# Mutating a minibinder against an AbiEii/AbiGii toxin family protein

The target is a nucleotidyl transferase AbiEii/AbiGii toxin family protein from the Terrabacteria group.

Target sequence: ECLVGVPAAVAVPCMTIPWQIAQKLHAVTAVLEEPKVNDRAHDLVDLQLLEGLLLDADLMPTRSACIAIFEARAQHPWPPRVATLPHWPLIYAGALEGLDHLELARTVDAAAQAVQRFVARIDRATKR

Starting binder sequence: METEEIIKKLEEALPIVYKAQKEAYEIAKNSKDSEEVKEAKELLEILSHASTILIYFYLKYKNQ

The two are predicted to dock like this:
Amino acid sequence: ECLVGVPAAVAVPCMTIPWQIAQKLHAVTAVLEEPKVNDRAHDLVDLQLLEGLLLDADLMPTRSACIAIFEARAQHPWPPRVATLPHWPLIYAGALEGLDHLELARTVDAAAQAVQRFVARIDRATKR
Amino acid sequence: METEEIIKKLEEALPIVYKAQKEAYEIAKNSKDSEEVKEAKELLEILSHASTILIYFYLKYKNQ
């Protein structure tokens, strides 16, 4: 079963909402070796949208996907710190184009704070 | 265009985008050509963002 409300004729693990969240969380928090630069600020927009789809949902599948993907990639640990980079304000502003009517963070720093809170919610899903 | 027509269009588009996303993912993971891997990763990033936007609005419209 790939997504809620979409025909599940072909289910691929990397296409489920939990796996997309996990992949985007890993990508947006990656610290790359020079000369590579992390340009994934648009994932902060995507993660806010995906969290909105999961408001009251059980986050256990999302936590499991996050742990699995972060372990498989073996580059940085779960849970990650969501930091921003100096060139991200322009990238994030571009990613917001056409989405002004949505309740999304208006600055990249606010978006990183929102996603950091999402990471914490995910990490607590199986505890107490 | 009516909401029902938009929903139907999204139901037609999403499988196509996900199929392309899957193909890009498989190339990025399995190819031994570094330029092909680079191009597939760039395409995967774009498709992953596009599918996120499409699924968000699909579910929003469907639940109205």
């Amino acid at each position: 079963e790939c997504l809620v409300g979409v025909p599940a004729a072909v289910a691929v693990p990397c296409m489920t909402i939990p796996w997309q969240i996990a992949q985007k969380l890993h990508a947006v928090t990656a610290v790359l070796e020079e000369p590579k630069v992390n340009d994934r600020a648009h994932d902060l927009v995507d993660l806010q949208l995906l969290e909105g789809l999961l408001l009251d949902a059980d986050l256990m599948p999302t936590r499991s996907a996050c742990i699995a993907i972060f372990e498989a990639r073996a580059q940085h640990p779960w849970p990650p710190r969501v930091a921003t980079l100096p060139h991200w304000p322009l990238i994030y502003a571009g990613a917001l184009e056409g989405l002004d009517h949505l309740e999304l963070a208006r600055t990249v720093d606010a978006a990183a704070q929102a996603v950091q809170r999402f990471v914490a919610r995910i990490d607590r899903a199986t505890k107490r | 265009m009516e909401t029902e027509e938009i929903i139907k269009k999204l139901e037609e588009a999403l499988p196509i985008v996900y199929k392309a996303q899957k193909e890009a993912y498989e190339i990025a993971k399995n190819s031994k050509d570094s330029e092909e891997v680079k191009e597939a990763k760039e395409l995967l990033e774009i498709l992953s963002h596009a599918s996120t936007i499409l699924i968000y609005f699909y579910l929003k419209y469907k639940n109205q």

All structures and binding effects here are computed predictions, not experimental findings.

## Design 1: Ser48Asp

In the starting binder, our first template, Ser48 on helix 2 hydrogen-bonds to target Lys24. How does Ser48Asp rate as a change to binding?

Result: Beneficial, the model predicts, and this becomes the template. Asp48 forms salt bridges with target Lys24 and Arg40 and a hydrogen bond to His42, which probably outweigh repulsion from the target's nearby Asp43 and Asp46. The binder shifts, losing some contacts but bringing its His49 against target Val45 and Ala95.

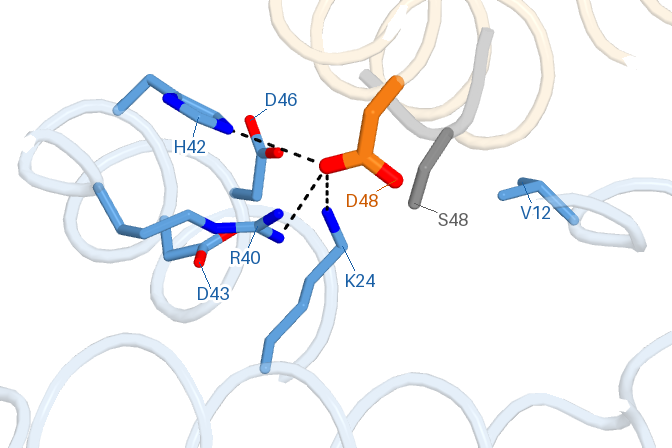
Ser48Asp, with the old side chain gray, the new one orange, and target residues including Lys24, Arg40 and His42 blue. Each close-up shows one of several predicted models, with close polar atoms joined by dashes; the text counts only contacts that most of the models share.

## Design 2: Tyr18Ile/Tyr56Met

Binder Tyr18 on helix 1 touches target Pro13, while Tyr56 on helix 2 lies against target Leu49, Leu53 and Leu102. Does Tyr18Ile/Tyr56Met reduce binding?

Result: Yes, predicted binding falls sharply, and the template stays. The model cannot place the binder reliably. Disturbed packing against the leucines may contribute, but neither mutation is tested alone.

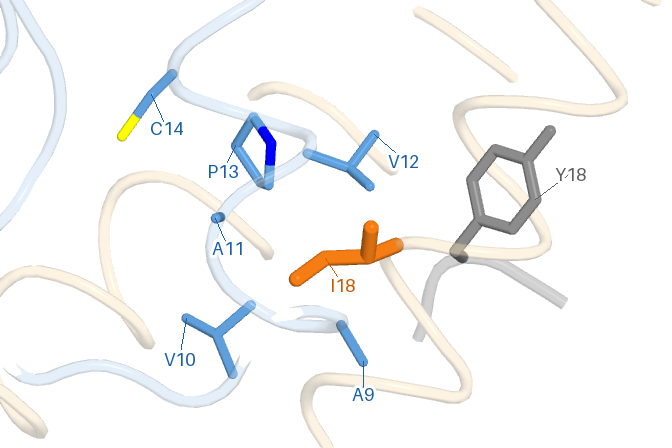
Tyr18Ile beside the target stretch from Ala9 to Cys14.

## Design 3: Ile53Thr/Phe57Asp

On binder helix 2, Ile53 touches target Leu99 and Phe57 touches target Leu102. Does Ile53Thr/Phe57Asp strengthen binding?

Result: No, modelled binding gets much weaker, and both mutations are dropped. No dependable complex emerges. Polar side chains, especially a charged one, are probably costly to bury against leucines.

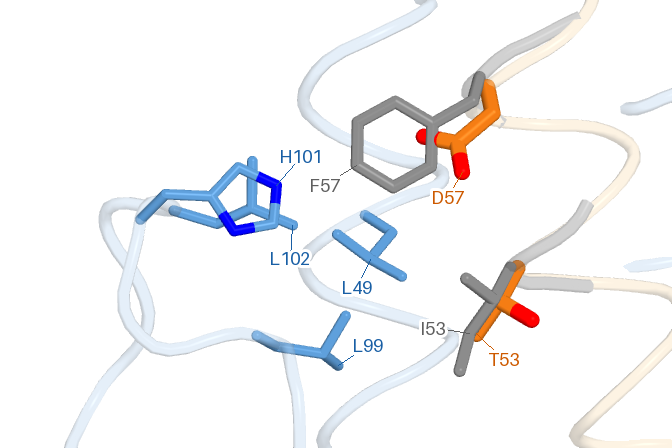
Ile53Thr/Phe57Asp with target Leu49, Leu99, His101 and Leu102.

## Design 4: Lys22Tyr/His49Leu/Tyr56Asn

Binder Lys22 on helix 1 has no lasting contact, and Tyr56 covers the target leucines. His49 on helix 2 sits among target His42, Val45, Asp46 and Ala95, hydrogen-bonding to Asp46 and the Ala95 backbone. Does Lys22Tyr/His49Leu/Tyr56Asn bind more strongly than the template?

Result: No, binding is predicted to weaken greatly, so the template stands. The binder's placement is uncertain. Leucine cannot make histidine's hydrogen bonds and asparagine offers little nonpolar surface, so either could contribute.

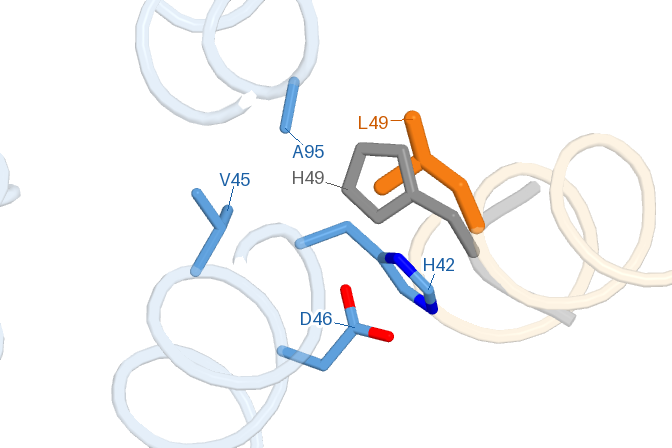
His49Leu, laid onto the earlier design's pose, with target His42, Val45, Asp46 and Ala95.

## Design 5: Tyr18Asp/Lys22Tyr/Lys60Ile

Binder Tyr18 touches target Pro13, Lys22 has no regular partner, and Lys60 on helix 2 grazes target Leu53. Is Tyr18Asp/Lys22Tyr/Lys60Ile a downgrade from the template?

Result: No, it is essentially a lateral move in predicted binding, and is not kept. In a shifted pose, Asp18 meets target Val6, Ile60 rests on target Leu53, and Tyr22 finds no partner. Binder Phe57 leaves target Leu102, so gains and losses may cancel.

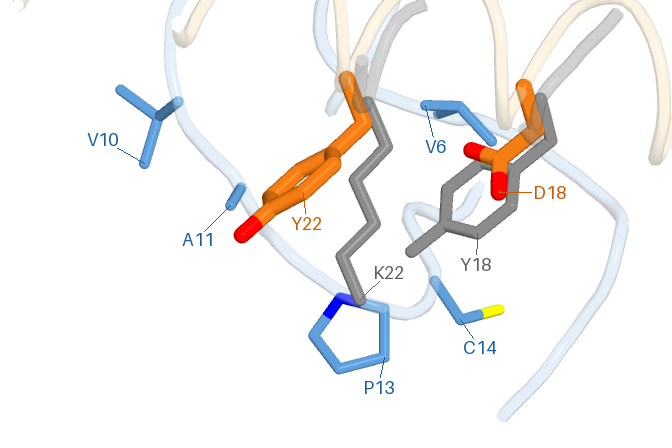
Tyr18Asp/Lys22Tyr near target Val6, Val10 and Pro13.

## Design 6: Lys22Arg/Glu45Leu

Binder Lys22 lacks a steady contact, while Glu45 on helix 2 leans on target His42. How does Lys22Arg/Glu45Leu rate?

Result: Beneficial, by prediction, and it becomes the template. Leu45 still touches target His42, Arg22 has no steady partner, and binder Thr52 gains a hydrogen bond to target Asp46. Removing a negative charge near the target's aspartates may help, though the mutations are not separated.

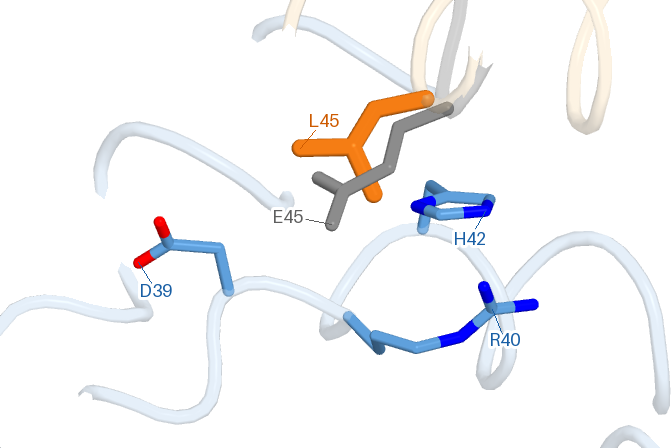
Glu45Leu with target Asp39, Arg40 and His42.

## Design 7: Pro15Met/Tyr25Lys/His49Tyr

On binder helix 1, Pro15 touches target Val10 and Tyr25 has no consistent contact. Binder His49 hydrogen-bonds to target Asp46 and Ala95. Does Pro15Met/Tyr25Lys/His49Tyr reduce binding?

Result: Yes, computed binding drops steeply, and the design is discarded. The model settles on no clear arrangement. Tyrosine may be too long for the histidine's site, but the other mutations could also be responsible.

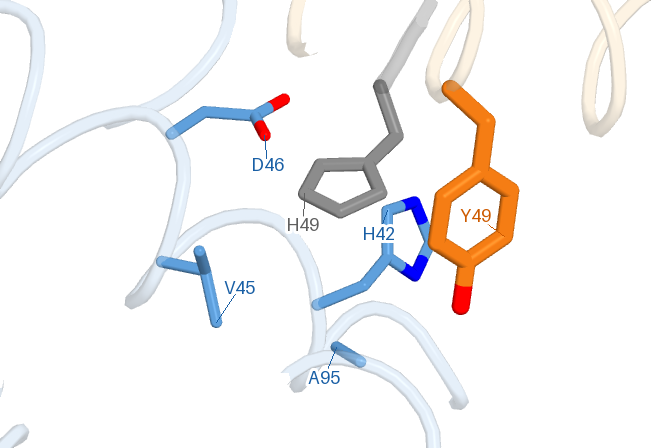
His49Tyr with target His42, Val45, Asp46 and Ala95.

## Design 8: Tyr56Lys

Binder Tyr56 now rests on target Leu49 and Leu53. Does Tyr56Lys strengthen binding?

Result: No, predicted binding gets far weaker, and tyrosine stays. This mutation alone leaves the binder without a reliable placement, probably because the leucine patch offers nothing to compensate a charge.

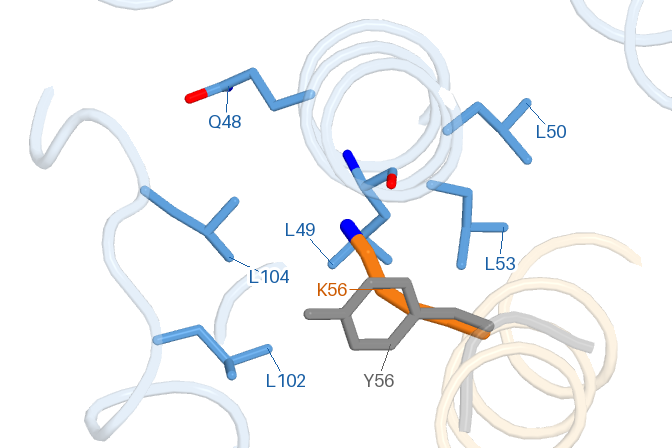
Tyr56Lys, overlaid on the earlier design's pose, with target Leu49, Leu53 and Leu102.

## Design 9: His49Arg

Binder His49 fits against target His42, Val45 and Ala95, with hydrogen bonds to Asp46 and the Ala95 backbone. Does His49Arg bring stronger binding than the template's?

Result: No, modelled binding weakens greatly, and histidine stays. Yet Arg49 forms a salt bridge with target Asp46 and keeps the backbone bond. It loses target Val45, while binder Asp48 and Thr52 lose their hydrogen bonds to target His42 and Asp46, respectively. The longer side chain seems to disrupt the surrounding network.

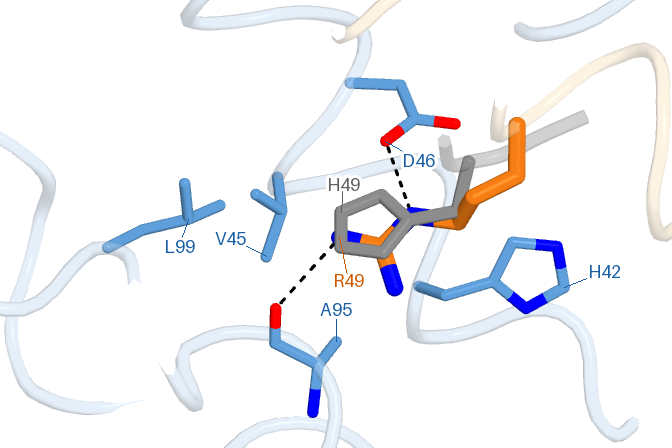
His49Arg with target His42, Val45, Asp46, Ala95 and Leu99.

## Design 10: Glu11His/His49Tyr

Binder Glu11 on helix 1 only brushes target Pro7, while His49 links target Asp46 and Ala95. Should Glu11His/His49Tyr count as a downgrade?

Result: Yes, a large predicted downgrade, and the template is unchanged. No trustworthy complex appears. Both designs containing Tyr49 fare badly, which casts suspicion on it without isolating it.

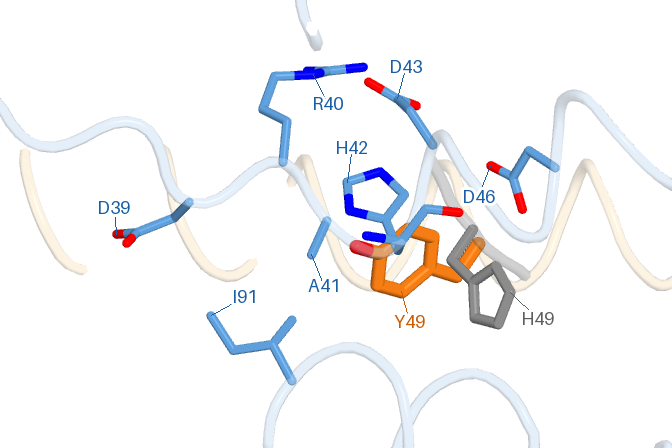
His49Tyr, laid onto the earlier design's pose, near target His42, Asp43, Asp46 and Ile91.

## Design 11: Tyr25Lys

Binder Tyr25 makes no persistent contact with the target. How does Tyr25Lys rate on its own?

Result: Very harmful, the model predicts, so it is dropped. The bound arrangement becomes uncertain, and the contacts do not explain why. This mutation could by itself account for the outcome of design 7.

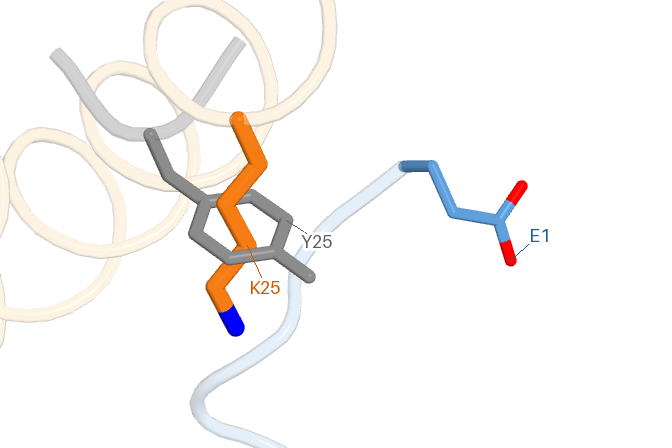
Tyr25Lys with target Glu1.

## Design 12: Ile53Val/Tyr56Val/Leu59Met

Along binder helix 2, Ile53 touches target Leu99, Tyr56 touches target Leu49 and Leu53, and Leu59 touches target Ile17 and Leu53. Does Ile53Val/Tyr56Val/Leu59Met reduce binding?

Result: No, predicted binding holds about level, and the template stays. The pose shifts: both valines keep the earlier partners, Val56 adds target Leu50, and Met59 loses target Ile17. This surface apparently accepts some other nonpolar shapes.

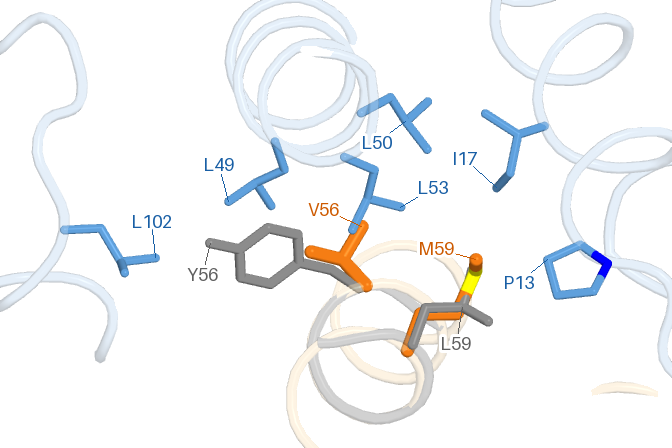
Tyr56Val/Leu59Met with target Ile17, Leu49, Leu50 and Leu53.

## Design 13: Leu45Phe

Binder Leu45 lies against target His42. Does Leu45Phe strengthen binding?

Result: No, computed binding gets weaker, and leucine is retained. Phe45 touches target Asp39 as well as His42, but binder Thr52 loses its hydrogen bond to target Asp46. The bulkier ring may disturb the neighbouring polar contacts.

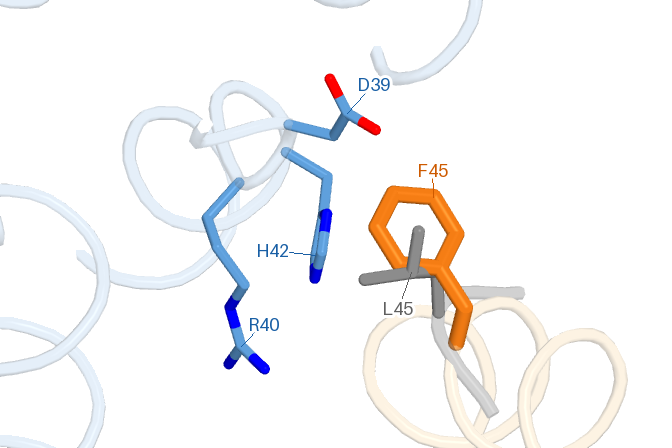
Leu45Phe with target Asp39, Arg40 and His42.

## Design 14: Pro15Glu/Ala28Val/Leu59Tyr

Binder Pro15 touches target Val10, Ala28 on helix 1 has no stable contact, and Leu59 meets target Ile17 and Leu53. Does Pro15Glu/Ala28Val/Leu59Tyr bind more strongly than the template?

Result: Yes, stronger binding is predicted, and all three mutations carry forward. The pose shifts, with Tyr59 on target Ile17 and Leu53, while Glu15 and Val28 have no steady partners. The ring may cover that patch better, but no single mutation can take the credit.

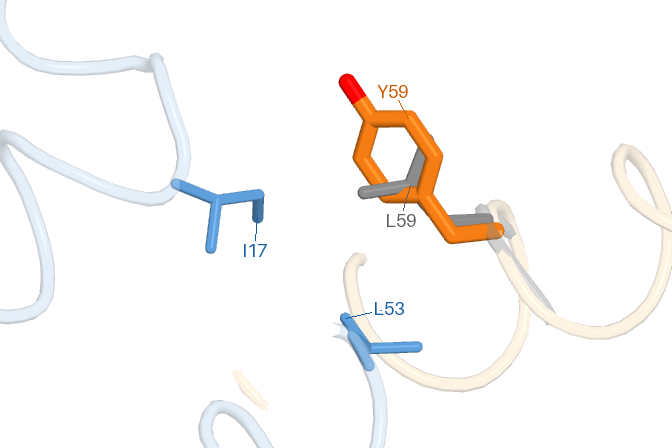
Leu59Tyr with target Ile17 and Leu53.

## Design 15: Asp48Gln/Tyr59Leu

Binder Asp48 pairs with target Lys24 and Arg40 and hydrogen-bonds to His42. Binder Tyr59 covers target Ile17 and Leu53. Is Asp48Gln/Tyr59Leu a downgrade?

Result: Yes, a predicted downgrade, and it is not kept. Gln48 makes only a hydrogen bond to target Arg40, while Leu59 keeps the tyrosine's partners. The lost salt bridges are a likely cause, though the lost ring may also matter.

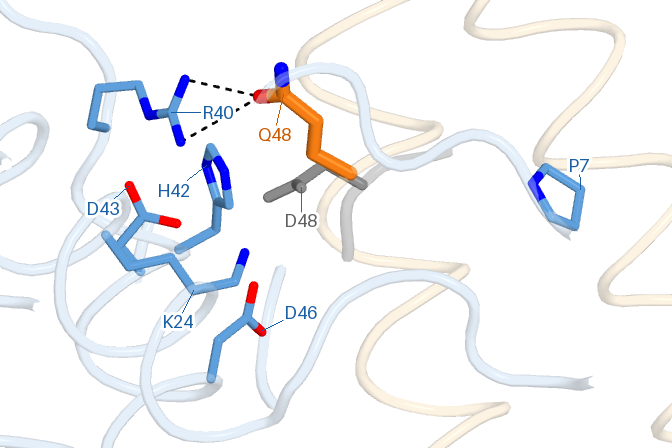
Asp48Gln with target Lys24, Arg40, His42, Asp43 and Asp46.

## Design 16: Gln21Met/Arg22Lys/Ile55Thr

On binder helix 1, Gln21 has no lasting contact and Arg22 now touches target Val10. Ile55 on helix 2 skims target Ile17, Gln20 and Leu53. How does Gln21Met/Arg22Lys/Ile55Thr rate?

Result: Most likely neutral, by prediction, so the template stands. Met21 and Lys22 lack steady partners, and Thr55 skims the same residues. These positions appear peripheral.

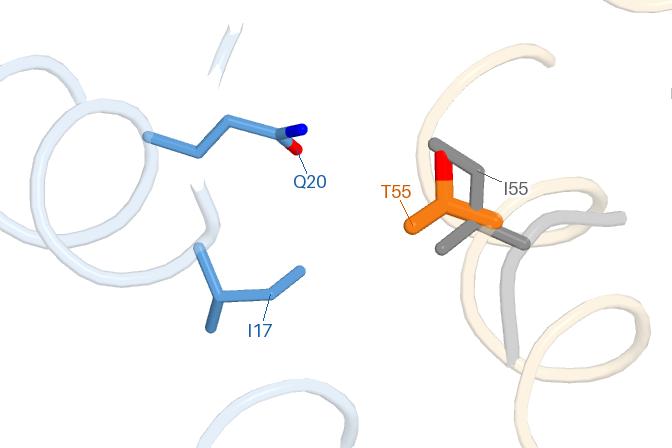
Ile55Thr with target Ile17 and Gln20.

## What this target wants from a binder

Design 14 is the best overall, with predicted binding far better than the starting binder's. It carries Pro15Glu/Lys22Arg/Ala28Val/Glu45Leu/Ser48Asp/Leu59Tyr.

Final binder sequence: METEEIIKKLEEALEIVYKAQREAYEIVKNSKDSEEVKEAKELLLILDHASTILIYFYYKYKNQ

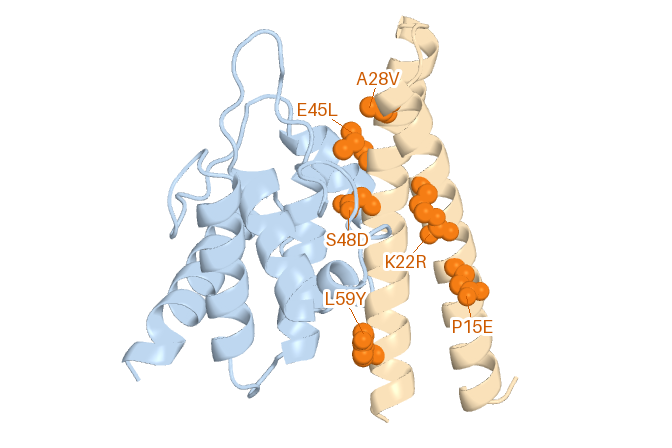
The final complex, with the target pale blue, the binder pale orange, and side chains that differ from the start as orange spheres.

The predictions favor an interface carried by binder helix 2, with a closely fitted polar centre. Aspartate at 48 pairs with target Lys24 and Arg40, histidine at 49 links target Asp46 to the Ala95 backbone, and threonine at 52, never varied here, hydrogen-bonds to target Lys24 and Asp46. Beside them, leucine suits binder position 45 better than phenylalanine.

Farther along, the predictions favor nonpolar or aromatic side chains at binder positions 53, 56 and 59, and probably 57, facing the target's Ile17 and leucines.

They argue against charge at binder position 56, against making 53 and 57 polar together, and against replacing His49, even for a new salt bridge. They also disfavor lysine at binder position 25, a reminder that a residue without steady target contacts is not always free to change.